Mutations in a minibinder against a Helotiales protein-tyrosine-phosphatase

The starting design is an 83-residue helical minibinder that meets its target, a protein-tyrosine-phosphatase from Helotiales, through helices 1, 2 and 4.

Target sequence: MSTEPISVLFVCLGNICRSTMAEGIFRSMVSQGPYASLISNVDSCGTFIPVSINDFKNFEYIFAMDSNNLEDLLSLKQRTEGKAKVMLFGEYAGGSSPEEVDDPYYGGNDGFKAAYEQCTRFSKNFLKSTFPDVEK

Starting binder sequence: MIEGFSKEEIAELVRKLRRVFRSAESFDDMVSKLKSVLEDNGIDVDEIIAEYFPDIEDENNAIFDVVQLFYDLAKEYGIRLNQ

Modelled complex:
Amino acid sequence: MSTEPISVLFVCLGNICRSTMAEGIFRSMVSQGPYASLISNVDSCGTFIPVSINDFKNFEYIFAMDSNNLEDLLSLKQRTEGKAKVMLFGEYAGGSSPEEVDDPYYGGNDGFKAAYEQCTRFSKNFLKSTFPDVEK
Amino acid sequence: MIEGFSKEEIAELVRKLRRVFRSAESFDDMVSKLKSVLEDNGIDVDEIIAEYFPDIEDENNAIFDVVQLFYDLAKEYGIRLNQ
């Protein structure tokens, strides 16, 4: 059982606001709740601010915002021995199937509000799932 | 409008914008603070939306596209978003 806090990186392609938004929501939820000592680092990057090989070593979780992000990240991971769990953030959607945080440019008039609400729900579910013994 | 910023000014602006994402308490709070940071730094948000994103009907969503313009410029200057 690891005694060290975990670290989380959010990654998106194109509009980097998705991953930056996810980072902010997750960081705020961690700091306002009982998880502060369990999360050591929260960060975000995008394709134009590239994920480095070291990120796969330095982060326990690397969350992709959508399936295109995930495919690119899995391809890069094949080139490293890093420990990071690379997966879709929306695996923590809480429903019968994972969700994607779609690029809001194509998501219509309230796409960023929807993305904010998705990231809030995924963050809550992730923390509960990962630290089930922590009272919330 | 965007052309009047030095590399150092863009770096500071992007760091301020990122700080908003990290500190916002709700979606509405995030939108309000992003707009305030941009305008406090001499950016006419409504003018940029009208010029660059005229097809976007929801100004609250358009603010994120304005923020993205500055992130793209920071990337072109080689500015790192963390540290």

Binder F21, F27, M30 and F64 cover a largely nonpolar patch formed by target C17, M21, F112 and Y116. Binder R18 and R22 both form salt bridges with target E23, while helix 4 runs from target N109 past N15 to F48. All structures and binding effects described here are model predictions, not experimental findings. Each design is made from, and compared with, the best so far, called the incumbent.

Design 1. F27V shrinks a helix 2 residue that rests against target F112, K113 and Y116. All told, the variant is predicted to bind much more weakly. No reliable pose emerges, but valine is probably too short to fill the space the ring occupies.

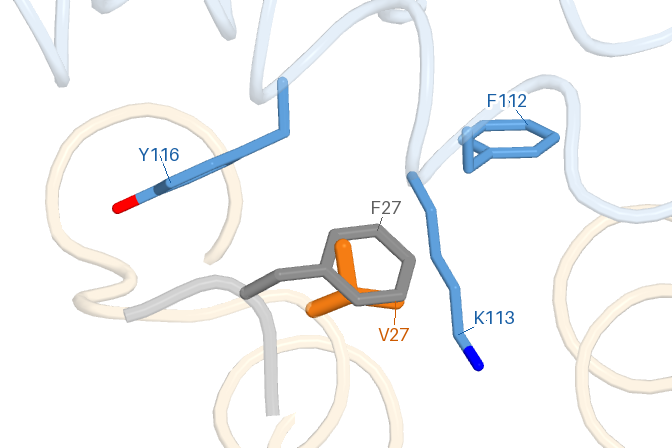
F27V beside target F112, K113 and Y116, with the old side chain in gray, the new one in orange and target residues in blue. Each close-up shows one of several predicted models, with close polar atoms joined by dashes; some don't hold up in repeat predictions, and the text doesn't count them.

Design 2. R22W, S26F, M30F and F64D are made together. Binder R22 pairs with target E23, S26 grazes target Y116, and M30 and F64 both contact target M21. Compared with the incumbent, the set produces looser predicted binding. The pose is uncertain and no single mutation can be blamed, although an aspartate on a nonpolar patch is a plausible liability.

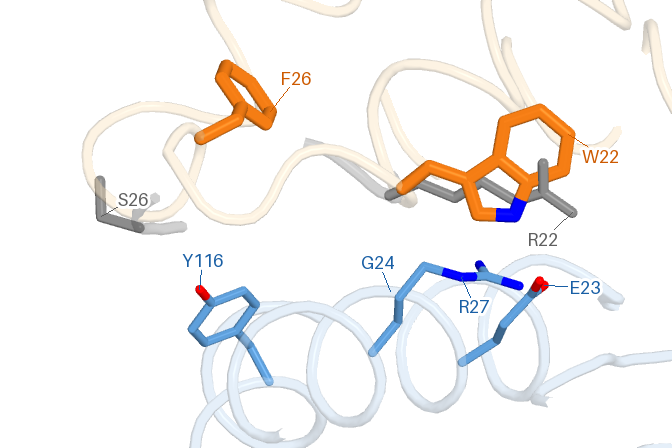
R22W and S26F, laid onto the earlier pose, near target E23, R27 and Y116.

Design 3. D58S alters a loop residue that only brushes target N109 and D110. The predicted association is on par with the incumbent. Serine lies against target N109 and hydrogen-bonds to its backbone, without evident benefit, so the starting design stays.

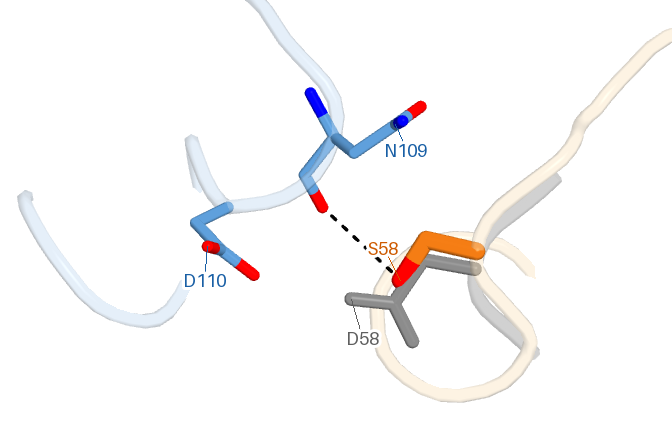
D58S with target N109 and D110.

Design 4. N61E and F64M both fall in helix 4. Binder N61 hydrogen-bonds to the backbone of target N109 and F112, and F64 contacts target C17, M21 and F112. According to the prediction, the pair makes the binder better at holding the target, and both are carried forward. E61 hydrogen-bonds to the backbone of target G111, F112 and K113, while M64 keeps only the F112 contact. These target residues begin a helix, whose exposed amide groups should suit a carboxylate, though the two mutations are not separated here.

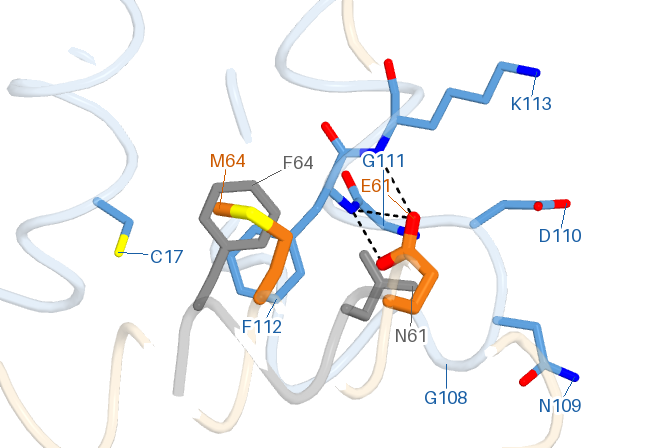
N61E and F64M with target C17 and N109 through K113.

Design 5. L81D puts a charge in place of a loop leucine lying against target F48. Overall, the variant is predicted to bind no differently. Aspartate leaves F48 and just reaches target I16, suggesting that the leucine contact is dispensable in this background.

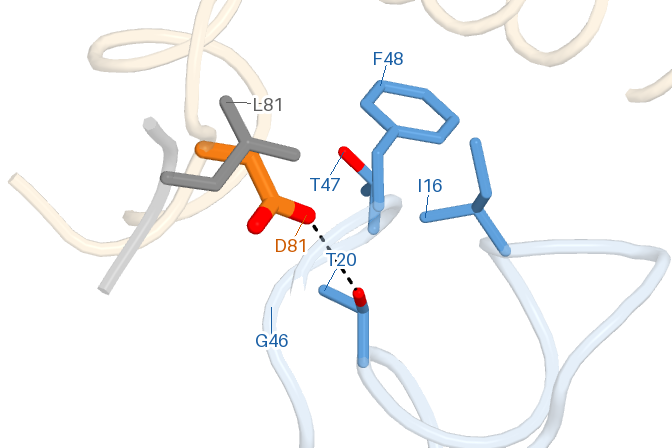
L81D near target I16, T47 and F48.

Design 6. E61N restores asparagine where glutamate engages the backbone of target G111 through K113, and I79V trims a residue that skims target F48. Relative to the incumbent, the pair gives looser computed binding. N61 keeps its hydrogen bond to target F112 but loses those to G111 and K113. Since V79 skims F48 as before, position 61 is the likelier cause.

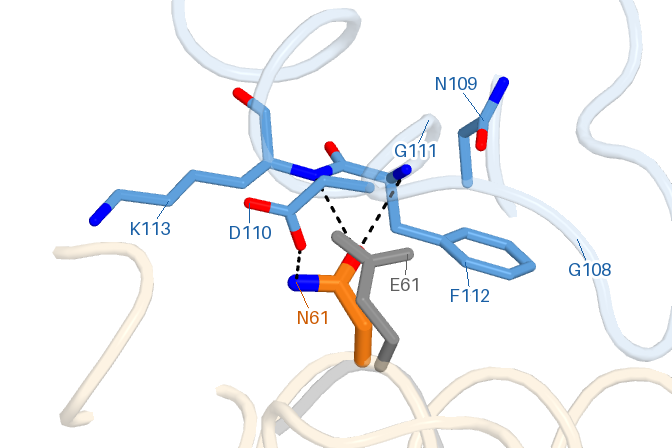
E61N with target G108 through K113.

Design 7. F27I, E61L, R80F and L81W are combined. Binder F27 and E61 both contact target F112, while R80 and L81 rest on target I49 and F48, respectively. The predicted association is strongly disfavored relative to the incumbent. No dependable pose is found, but losing both the ring at 27 and the carboxylate at 61 could account for the drop.

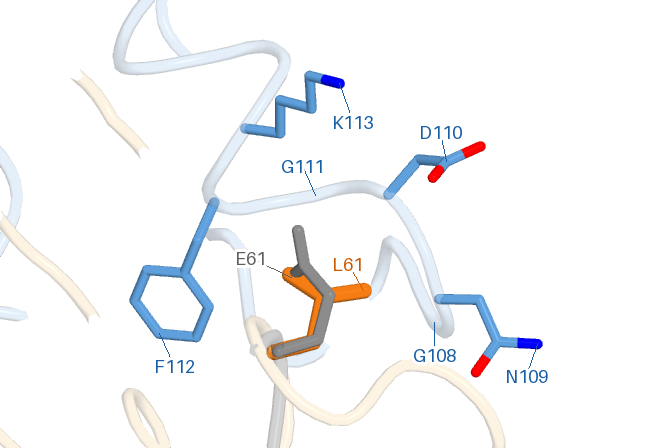
E61L, laid onto the earlier pose, with target G108 through K113.

Design 8. The mutations are F21M, Y71F, K75E and Q83N. Binder F21 touches target T20 and M21, Y71 touches target I16 and F48, K75 touches target T47 and F48, and Q83 has no stable partner. The model finds the binder better at holding the target, and all four enter the incumbent. Binder M21 also reaches target C17, and F71 lies against target N15, C17 and F48. Binder E75 and N83 hydrogen-bond to target T47 and D43, respectively. Closer nonpolar fit and new polar contacts may both contribute.

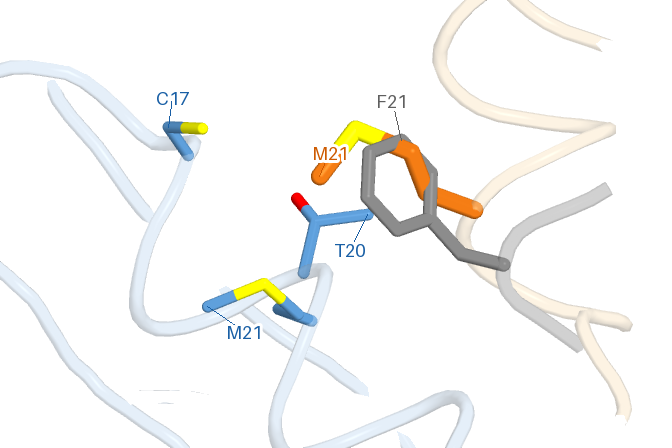
F21M with target C17, T20 and M21.

Design 9. D58V and E61K remove acidic residues that contact target N109, with E61 also bonding to the backbone of target G111 through K113. Taken together, they are predicted to make binding much weaker. Both new side chains touch target N109, but the hydrogen bonds from both positions disappear. Lysine cannot accept bonds from backbone amides, and its charge probably suits the start of a helix poorly.

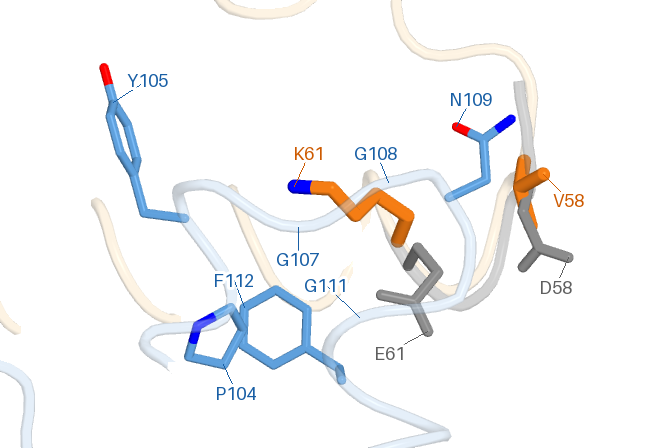
D58V and E61K with target G108, N109, G111 and F112.

Design 10. E61H alone replaces the glutamate seated against target N109 through K113. Compared with the incumbent, it produces far looser modelled binding. The pose shifts, and histidine instead contacts target Y105 and hydrogen-bonds to its backbone. This single mutation suggests that the glutamate helps fix the position of the whole binder.

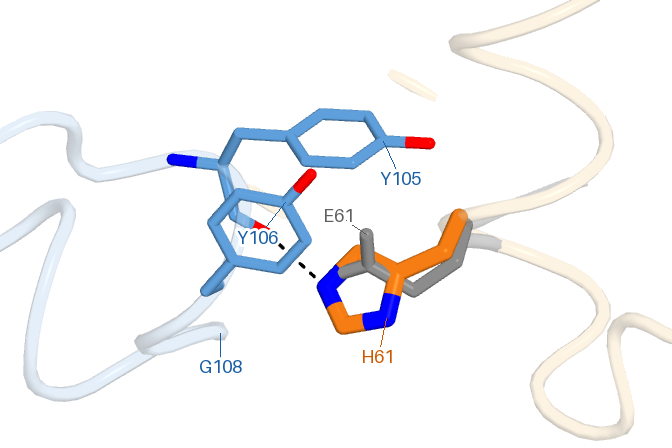
E61H near target Y105, Y106 and G108, with the old binder laid onto the new pose.

Design 11. Q68S shortens a helix 4 residue that touches target N15, Y105 and F112 and hydrogen-bonds to target D103. For this binder, the predicted association matches the incumbent's. Serine gives up the more distant contacts but forms a side-chain hydrogen bond to target N15, which may compensate.

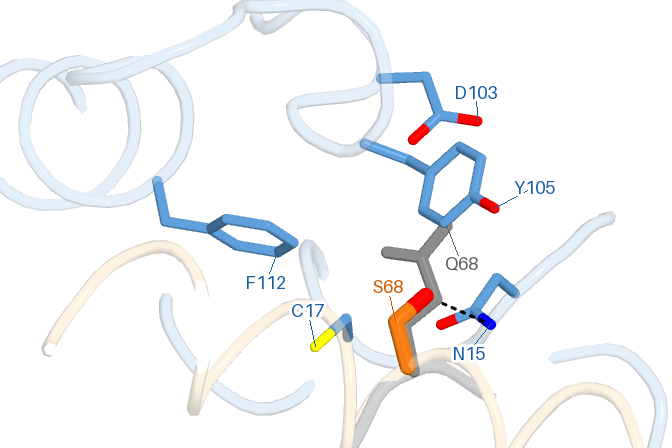
Q68S with target N15, D103, Y105 and F112.

Design 12. M64Y enlarges a residue resting on target F112, and I79E charges one that skims target F48. According to the prediction, the binder becomes worse at holding the target. Y64 adds contacts with target C17, P104 and Y105, while binder D58 loses target N109, and E79 remains marginal. The ring may disturb neighboring interactions, though it is not tested alone.

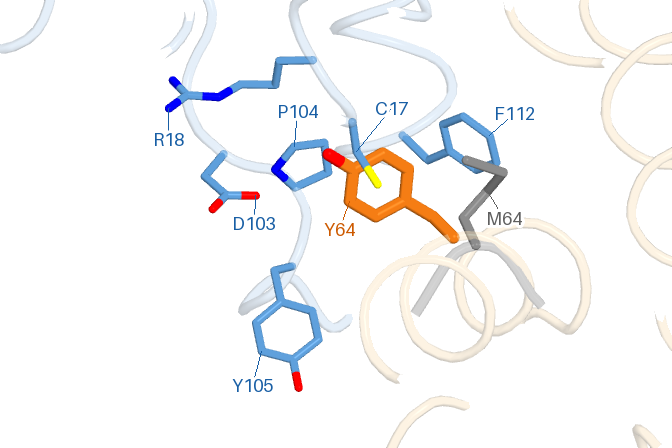
M64Y with target C17, P104, Y105 and F112.

Design 13. V14I, E57L, E61D and E75Y are introduced together. Binder V14 grazes target F48, and E57, E61 and E75 hydrogen-bond to target N109, G111 through K113, and T47, respectively. In sum, the variant is expected to bind more weakly. I14 and L57 have no stable partners, and Y75 trades its hydrogen bond for contact with target F48. D61 keeps the charge but loses the bond to target G111, so side-chain length may matter too.

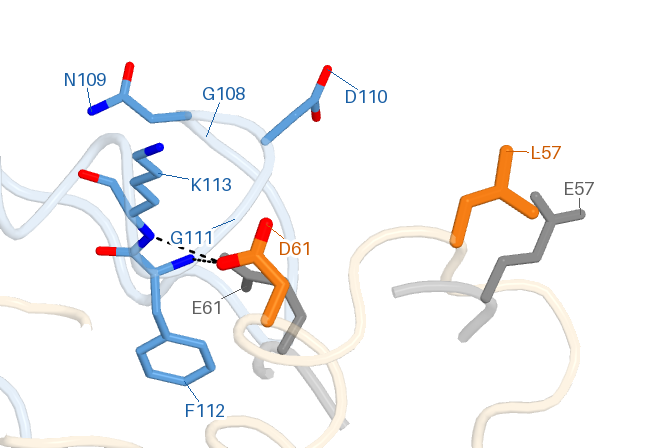
E57L and E61D with target G108 through K113.

Design 14. This design combines S26A, D58S, E61L and E75D. The backbones of binder S26 and D58 bond to target Y116 and N109, respectively, while E61 bonds to target G111 through K113 and E75 to target T47. Against the incumbent, the set yields looser predicted binding. A26 keeps its bond, but the other three positions lose theirs. L61 still touches target N109, D110 and F112, suggesting that packing cannot replace the glutamate's hydrogen bonds.

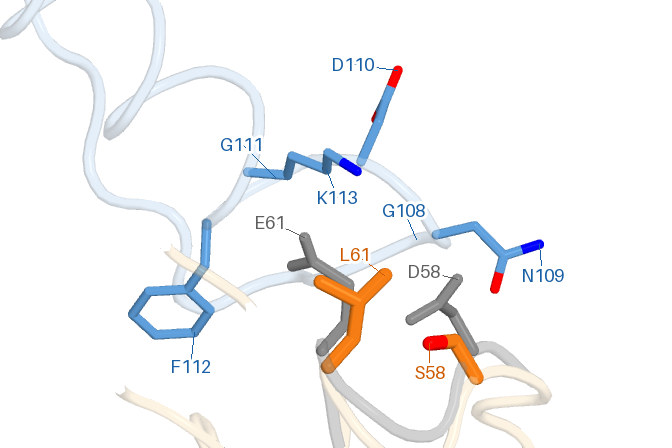
D58S and E61L with target G108 through K113.

Design 15. R22Q neutralizes a helix 1 residue that forms salt bridges with target E23 and D43 but sits close to target R27. The computed association is level with the incumbent's. Glutamine hydrogen-bonds to target E23, and relief from repulsion by R27 may offset the lost salt bridges.

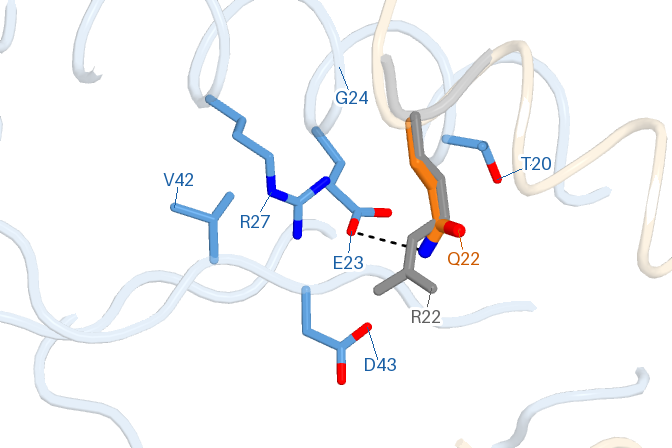
R22Q with target E23, R27 and D43.

Design 16. M21F, M64F, F71Y and N83Q restore starting residues. At present, binder M21 and F71 touch target C17, M64 touches target F112, and N83 bonds to target D43. The prediction is that the binder becomes much worse at holding the target. The restored rings all make contacts, but Q83 disengages, and binder R18, R22 and D58 each lose a hydrogen bond. The stiffer, bulkier side chains may keep the binder from seating fully, even with E61 present.

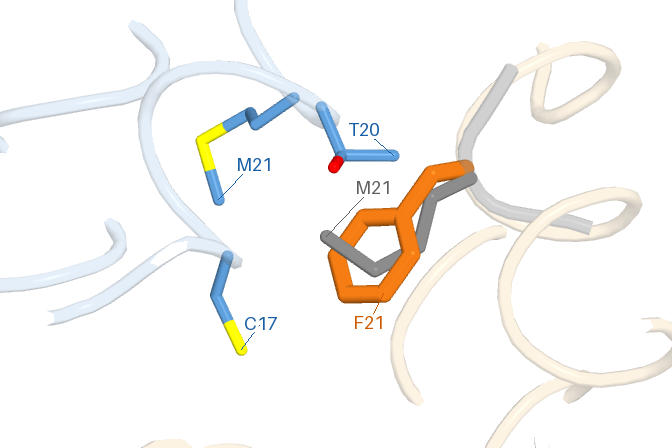
M21F with target C17, T20 and M21.

Design 17. E57Y changes a loop residue whose backbone bonds to target N109, and D72A removes a helix 4 side chain that bonds to target N15. All told, the variant is predicted to bind no differently. Y57 keeps the backbone bond and leans on target N109, while A72 scarcely reaches N15. Either both changes are minor or they cancel.

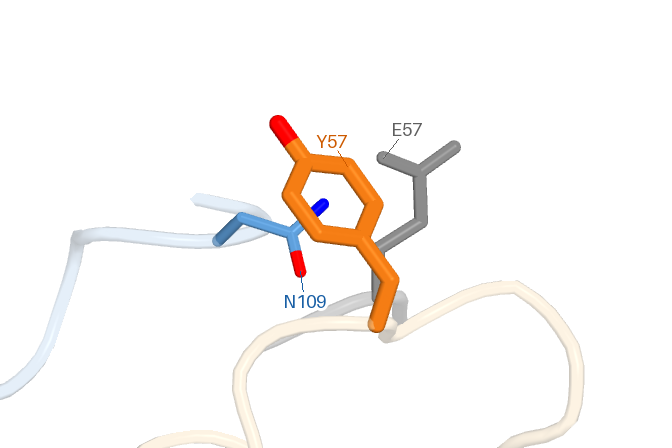
E57Y with target N109.

Design 18. Q68H replaces the glutamine lying among target N15, D103, Y105 and F112. Compared with the incumbent, it produces tighter predicted binding and is carried forward. Histidine keeps these partners, adds a side-chain hydrogen bond to target N15 and packs against D103. Its ring probably combines the N15 bond seen with serine and the reach of glutamine.

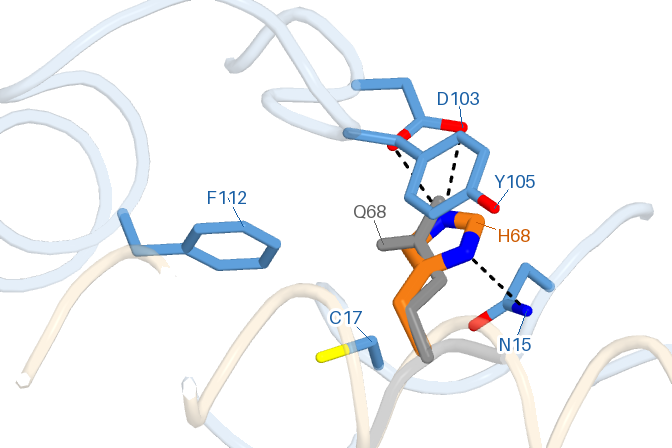
Q68H with target N15, D103, Y105 and F112.

Design 19. E57M alters the loop residue that bonds to target N109 through its backbone. The predicted association is on par with the incumbent. Methionine preserves the bond, consistent with the side chain contributing little here.

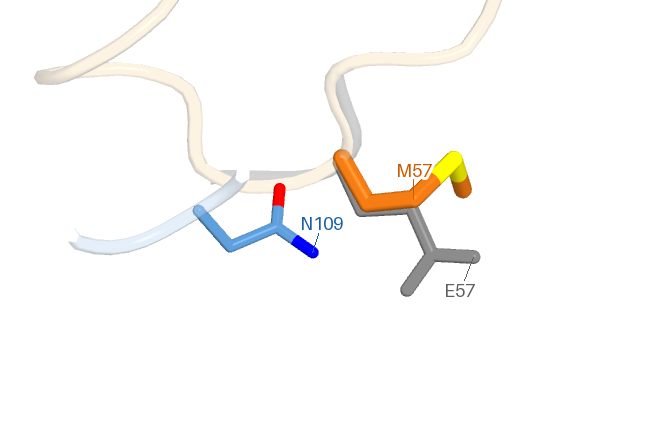
E57M with target N109.

The best design overall is design 18, which carries F21M, N61E, F64M, Q68H, Y71F, K75E and Q83N. It is predicted to bind far better than the starting design, with a confidently modelled interface.

Final binder sequence: MIEGFSKEEIAELVRKLRRVMRSAESFDDMVSKLKSVLEDNGIDVDEIIAEYFPDIEDENEAIMDVVHLFFDLAEEYGIRLNN

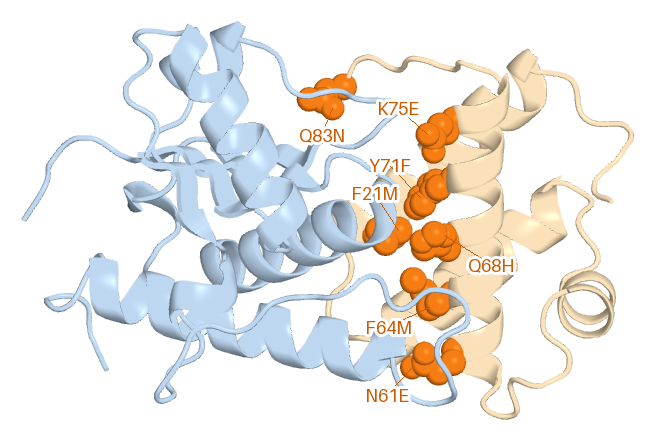
The final complex, with the target in pale blue, the binder in pale orange and side chains that differ from the start as orange spheres.

The predictions favor glutamate at binder position 61, where it can accept hydrogen bonds from the backbone of target G111 through K113. Every design that replaces it fares worse, whether with a shorter, nonpolar, basic or aromatic residue. They also favor phenylalanine at 27, against target F112, K113 and Y116, and histidine at 68, between target N15 and D103. Methionines at 21 and 64 and phenylalanine at 71 are favored around target C17, F112 and F48, although their support comes only from combined mutations, as does that for binder E75 and N83. Binder R18 retains salt bridges to target E23 and D43 but is never varied. Positions 22, 57, 58, 72 and 81 each tolerate at least one substitution. The changes to avoid are smaller aliphatic residues at 27, loss of the glutamate at 61 and, less certainly, an aromatic ring or a charge at 64.